Client: The target is the carboxypeptidase regulatory-like domain-containing protein from Planctomycetia.

Target sequence: MMGRAALAVMVAGAWGCRDEGVVRPEAPIFPAQGKVTFEGEPAAGAFVVFSPKAAPKSGQEGFTPRATVRADGTFSLTSATEGDGAPAGDYAVTVRWSKPVKQGNELVAGPNVIPKAYADPATTPLQATIRESDNELEPFAITRK

Starting minibinder: SSDEEYRRAQEAMRDPQVRQFIRNYAEQYRIYLPGDRDAMELMLRAFKRQAEQQGYSPAEVAAMQEELRRAMQ

Co-folded model of the target and the binder:
Amino acid sequence: MMGRAALAVMVAGAWGCRDEGVVRPEAPIFPAQGKVTFEGEPAAGAFVVFSPKAAPKSGQEGFTPRATVRADGTFSLTSATEGDGAPAGDYAVTVRWSKPVKQGNELVAGPNVIPKAYADPATTPLQATIRESDNELEPFAITRK
Amino acid sequence: SSDEEYRRAQEAMRDPQVRQFIRNYAEQYRIYLPGDRDAMELMLRAFKRQAEQQGYSPAEVAAMQEELRRAMQ
């Protein structure tokens, strides 16, 4: 019985297991907004994850700010509650974009259309710094190359 | 009991992570599959499988699915 992890990743993204952890940063959280395009088009429905570059402090383990890209290509980071932002710091930014497709009696994730390098914190060229203020991030413009 | 199950479901529906989970599914539906009633039912099933994997009870999942259905309409 395969709970469809692929669809969960596409839709829920980094929604952590109920038992694994609490996305409850003890440091202050600052609003952060951004935009993602792929080949010049809004990456509507893509999933964005901010992975801290520095080792997390005690009480911040498992913390990963994240977002689903809206129809116009914009996103607002969520750490604990919708749109609340992220702790200040430097982040590697990963993006995955898989559209749902019907397959028989199931809805499954289609292939990720963004190059694999962008999906791994160790290889992604995307990064961002969250400051102790409101953050309007530079757009993430992704291409096939 | 059903009363206890109802109270647990109400508490789950107040959890910000649960609400974010529901909104993520609804947004994907509205972006990719709006108006497709067959896809709505498939989305509800996919949601149920994921919520069960996260450890939510049947009553909690049912309440979450009802809210997701509303959000997709």
């Amino acid at each position: 019985m395969m709970g469809r992890a692929a669809l969960a990743v596409m839709v829920a993204g980094a929604w952590g297991c109920r038992d694994e952890g609490v996305v409850r940063p003890e440091a202050p959280i600052f609003p952060a907004q951004g935009k993602v395009t792929f080949e010049g088009e809004p990456a509507a429905g893509a999933f964005v994850v901010f992975s801290p570059k520095a080792a997390p402090k005690s009480g911040q383990e498992g913390f990963t700010p994240r977002a689903t890209v809206r129809a116009d290509g914009t996103f607002s980071l969520t750490s604990a509650t919708e749109g609340d932002g992220a702790p200040a710091g430097d982040y590697a930014v990963t993006v995955r974009w898989s559209k749902p497709v019907k397959q028989g009696n199931e809805l499954v994730a289609g292939p990720n259309v963004i190059p694999k390098a962008y999906a791994d914190p160790a290889t992604t060229p995307l990064q961002a710094t969250i400051r102790e203020s409101d953050n309007e991030l530079e757009p993430f413009a992704i291409t096939r190359k | 009991s059903s009363d206890e199950e109802y109270r647990r479901a109400q508490e789950a529906m107040r959890d910000p992570q649960v609400r974010q989970f529901i909104r993520n599914y609804a947004e994907q539906y509205r972006i990719y599959l709006p108006g497709d009633r067959d896809a709505m039912e498939l989305m509800l099933r996919a949601f149920k499988r994921q919520a069960e994997q996260q450890g939510y009870s049947p009553a909690e999942v049912a309440a979450m699915q009802e809210e997701l259905r509303r959000a997709m309409q």

Consultant: Every structure and binding outcome here is a computed prediction, with nothing measured.

Client: What does the binder mutation Y56V do?

Consultant: It ranks lower than the starting design, which remains the incumbent. Y56, in a loop, rests against the target's W15 and R18, while the valine variant cannot be placed reliably. A short branched side chain probably cannot replace a ring suited to aromatic and arginine neighbours.

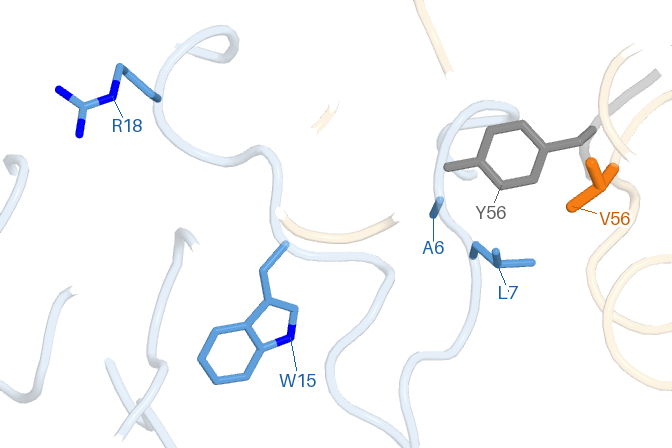
Y56V is shown near target W15 and R18, with the old side chain gray, the new one orange and target residues blue. Throughout, dashed lines are the polar contacts of just the one model drawn; the text goes by what most predictions agree on, which may be fewer bonds.

Client: And E27V, in helix 2?

Consultant: This variant ranks far higher and becomes the incumbent. The glutamate only grazes target R70, whereas valine packs against target T68. Binder P16 also picks up target A80, while binder Y32 loses target G45. A compact nonpolar group may suit threonine's methyl better than an underused charge does.

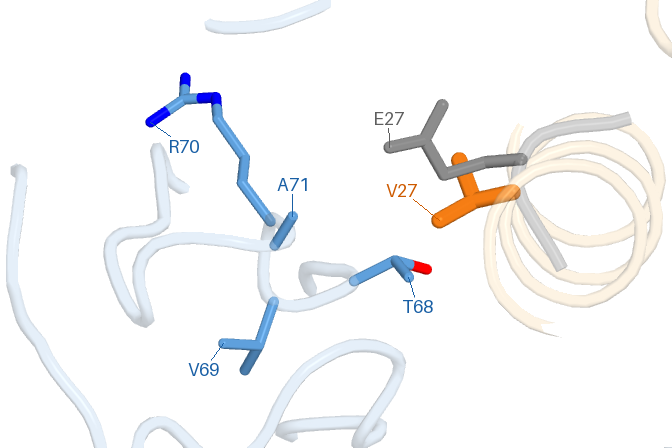
E27V is shown with target T68, V69, R70 and A71.

Client: With V27 in place, how does Y32W fare?

Consultant: It ranks lower. Y32, in helix 2, hydrogen-bonds to the target's W97 and A44 backbone and lies against K99 and P100. Tryptophan keeps that packing and leans on W97, but forms neither bond, suggesting that tyrosine's hydroxyl matters. Contacts also rearrange elsewhere, with binder N24 and V27 both leaving target T68.

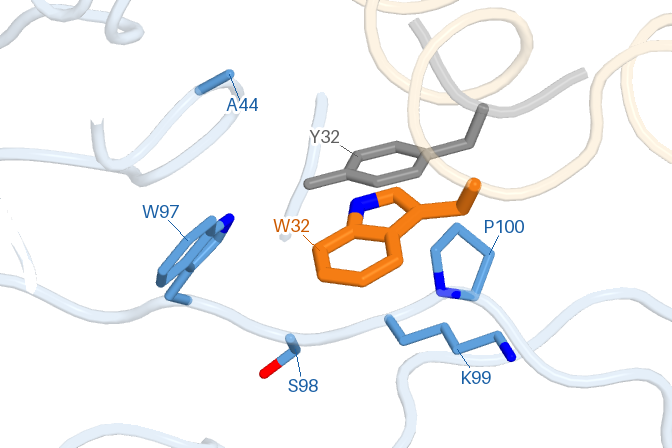
Y32W is shown with target A44, W97, K99 and P100.

Client: What about M43Y, in helix 3?

Consultant: The variant ranks far lower. Methionine sits against target L107, and with tyrosine there is no dependable model of the complex. A rigid ring may fit poorly where a flexible chain can adapt.

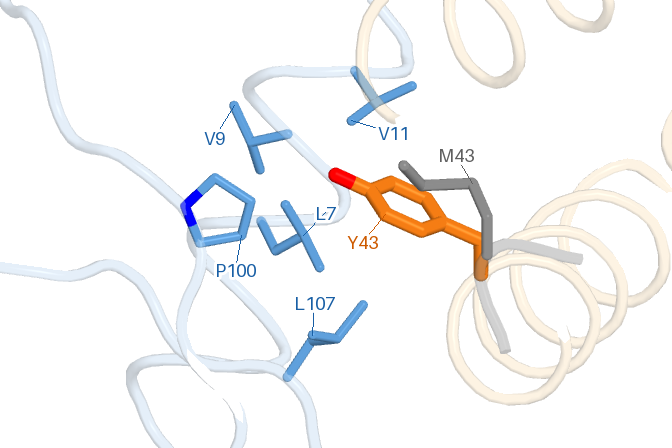
M43Y is shown near target P100 and L107.

Client: What happens with E60P, in helix 4?

Consultant: It ranks below the incumbent. E60 forms a salt bridge with target R18, while proline makes no lasting contact. Losing the charge pair is a likely cause, and proline may also disturb the helix.

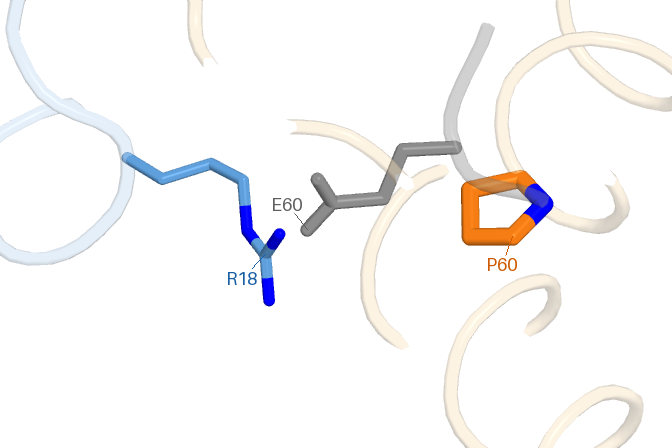
E60P is shown with target R18.

Client: How does A39V compare?

Consultant: Its rank is far lower. This helix 3 alanine just brushes target K102 and L107, and the valine variant's placement is uncertain. There may be little spare room here, and valine also favors helices less than alanine does.

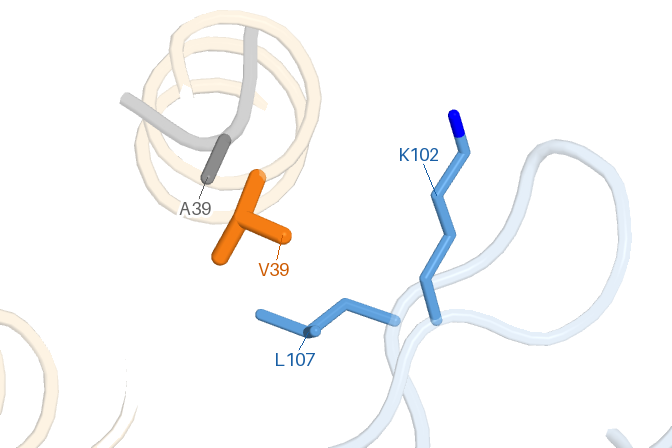
A39V is shown near target K102 and L107.

Client: And Q28H, in helix 2?

Consultant: That one ranks lower. Glutamine hydrogen-bonds to the backbone of target G45 and touches P100. Histidine keeps the bond but packs against target M10 and G45 instead. Preserving a hydrogen bond is apparently not enough when the surrounding fit changes.

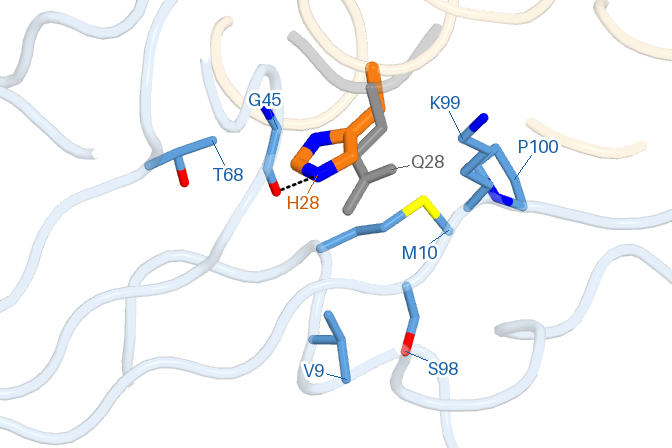
Q28H is shown with target M10, G45 and P100.

Client: What comes of R19K, in the same helix?

Consultant: It ranks about level with the incumbent and is not carried forward. Neither side chain engages the target steadily, and the positive charge is preserved, which plausibly explains the indifference.

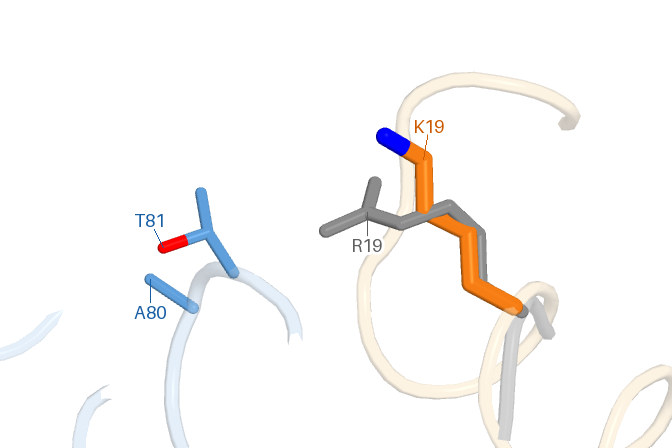
R19K is shown near target A80 and T81.

Client: What about its neighbour, with Q20R?

Consultant: This variant ranks far lower. Q20 hydrogen-bonds to target T78 and E82 and packs against R66 and T78. The arginine variant has no trustworthy binding arrangement, so any explanation is tentative. Although arginine could pair with E82, it may be too long, or be repelled by R66.

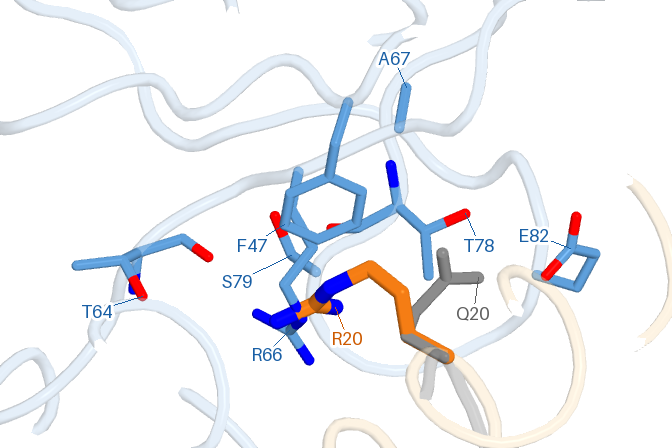
Q20R, laid onto the earlier design's pose, is shown with target R66, T78 and E82.

Client: How does A39E do?

Consultant: Far lower is where it ranks. Target K102, which the alanine skims, might seem a natural partner for glutamate, but the prediction settles on no convincing complex. Together with A39V, this suggests the position needs to stay small.

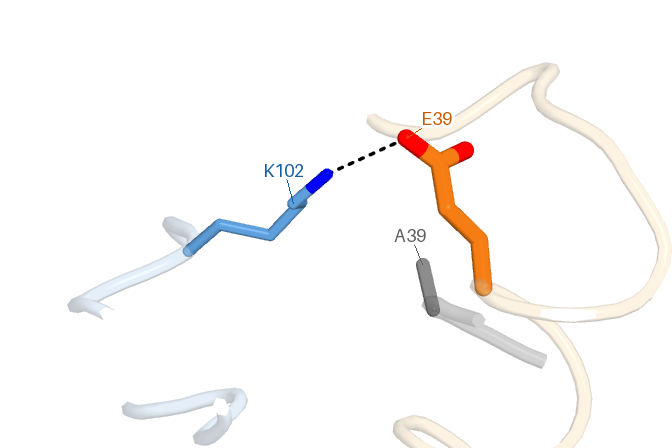
A39E is shown near target K102.

Client: And P16H, at the start of helix 2?

Consultant: It ranks far below the incumbent. Proline rests on target A80. Histidine packs against A80 and T81 and hydrogen-bonds to the A80 backbone, but the binder shifts. Binder Q20 loses its packing against target T78, and binder Y56 and E60 both lose target R18. The local gain seems to come at the expense of contacts elsewhere.

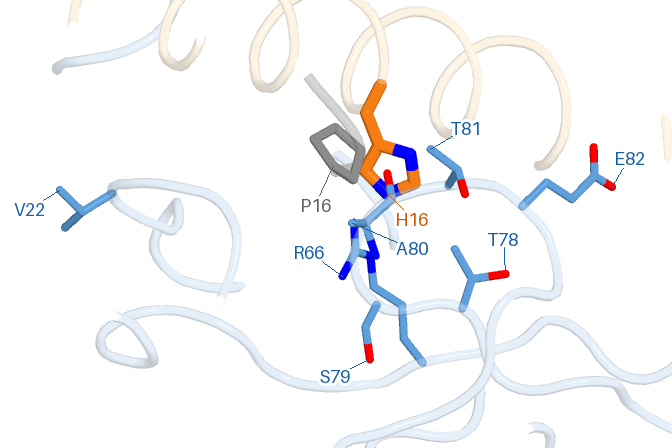
P16H is shown with target T78, A80 and T81.

Client: What does L33N do, in the loop after helix 2?

Consultant: The variant ranks far lower. Leucine nestles against target P100 and L107, whereas asparagine leaves the binder's position unresolved. A shorter, polar side chain is probably a poor match for that hydrophobic patch.

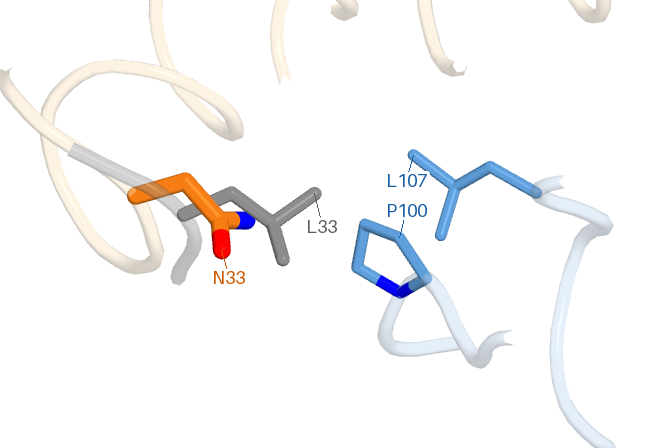
L33N is shown near target P100 and L107.

Client: How about P16I?

Consultant: It ranks lower. Isoleucine keeps proline's contact with target A80 and adds F63 and S79, yet the binder moves again, and its F21, Q54 and Y56 all come away from target W15. Both replacements suggest that compact, rigid proline helps seat the whole binder.

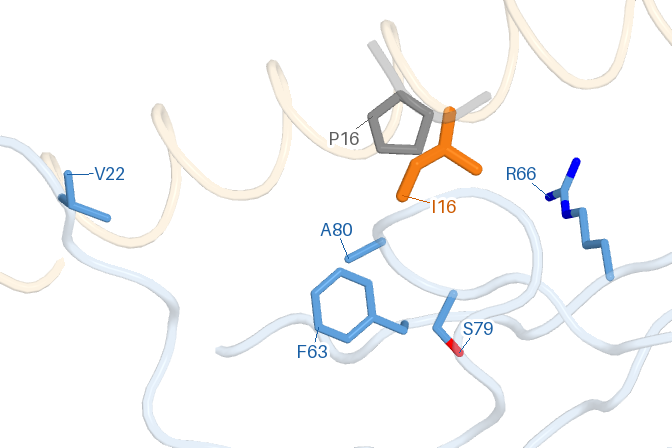
P16I is shown with target F63, S79 and A80.

Client: And V27L?

Consultant: Leucine ranks lower than valine. Both pack against target T68, so the contacts do not explain the difference. Valine's shorter shape may simply fit better.

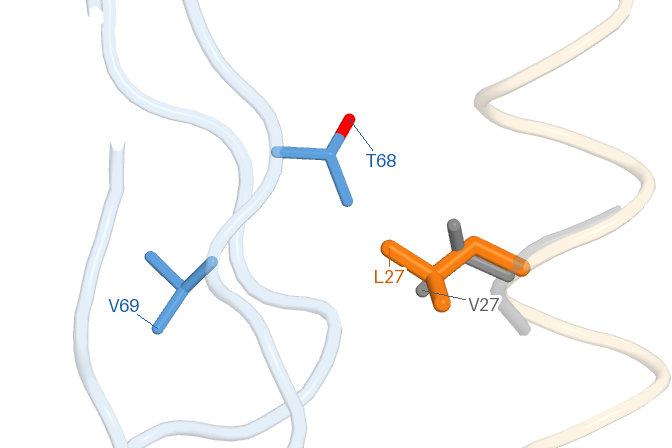
V27L is shown with target T68 and V69.

Client: Where does M43F land?

Consultant: It ranks far lower. Phenylalanine keeps methionine's contact with target L107 and reaches P100, and binder L42 gains target K102. However, binder L33 loses L107, and binder Q20 stops packing against target T78. As may be true of tyrosine, the ring perhaps crowds a patch that L33 also needs.

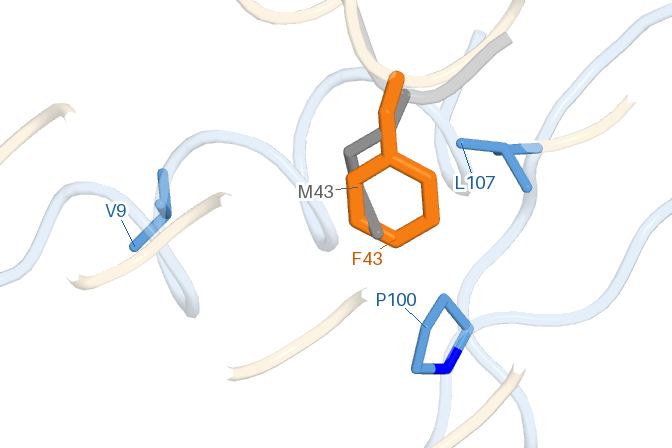
M43F is shown with target P100 and L107.

Client: What is the result for L33M?

Consultant: The rank is far lower. Methionine touches target P100 and L107 just as leucine does, while binder Q20 trades its packing on target T78 for A67 and a hydrogen bond to T68. These contacts give no clear reason for so large a drop. Alongside L33N, the result suggests that leucine's shape matters as well as its hydrophobicity.

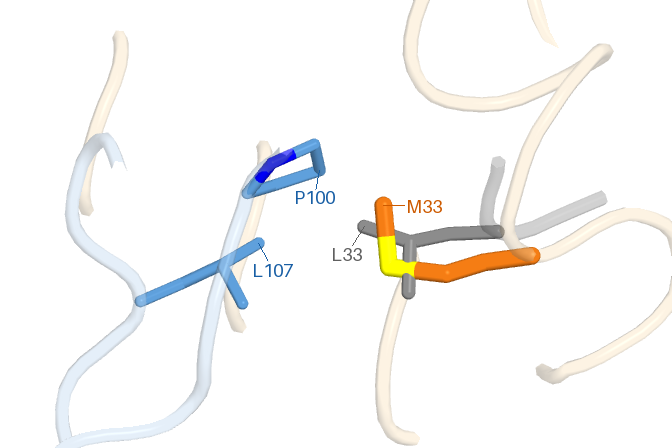
L33M is shown with target P100 and L107.

Client: And N24Y, in helix 2?

Consultant: It ranks far higher and takes over as the incumbent. Asparagine hydrogen-bonds to target T68, whereas tyrosine packs against target F47. Bringing aromatic rings together probably buries enough nonpolar surface to outweigh the lost bond.

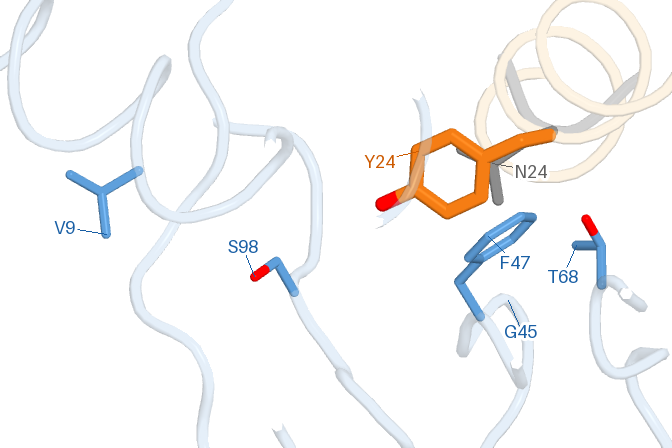
N24Y is shown with target F47 and T68.

Client: Which design is best overall?

Consultant: The one carrying E27V and N24Y, which ranks far higher than the start and has a confidently predicted interface.

Final sequence: SSDEEYRRAQEAMRDPQVRQFIRYYAVQYRIYLPGDRDAMELMLRAFKRQAEQQGYSPAEVAAMQEELRRAMQ

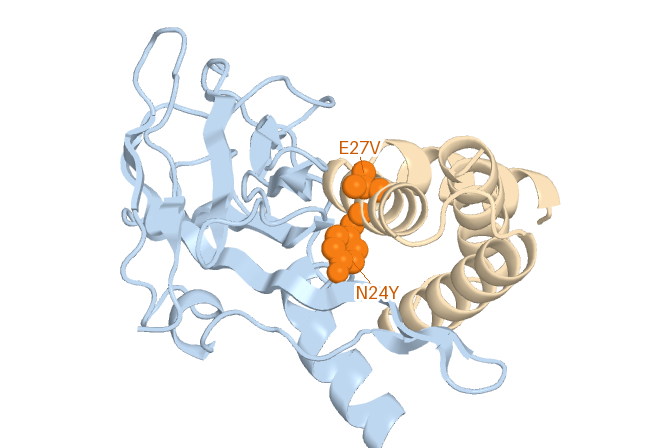
The whole final complex is shown with the target pale blue, the binder pale orange and the side chains that differ from the start as orange spheres.

Client: So what does this target want from a binder?

Consultant: The predictions favor fitted nonpolar packing along helix 2, with tyrosine at binder position 24 against target F47 and valine at 27 against T68. They also favor keeping the binder's hydrogen-bonding side chains: Q20 at target T78, Q28 at the G45 backbone, and Y32 at W97 and the A44 backbone.

Around the target's P100 and L107, the preferred binder residues are leucine at 33, flexible methionine at 43 and small alanine at 39. At target W15 and R18, the predictions favor aromatic Y56, with acidic E60 pairing with the arginine. Binder P16 appears to keep everything in register, while position 19 tolerates lysine.

They disfavor rings at 43, larger side chains at 16 and 39, arginine at 20, and even mild swaps at 27 and 33. A new local contact is a poor guide to predicted binding when it displaces contacts elsewhere.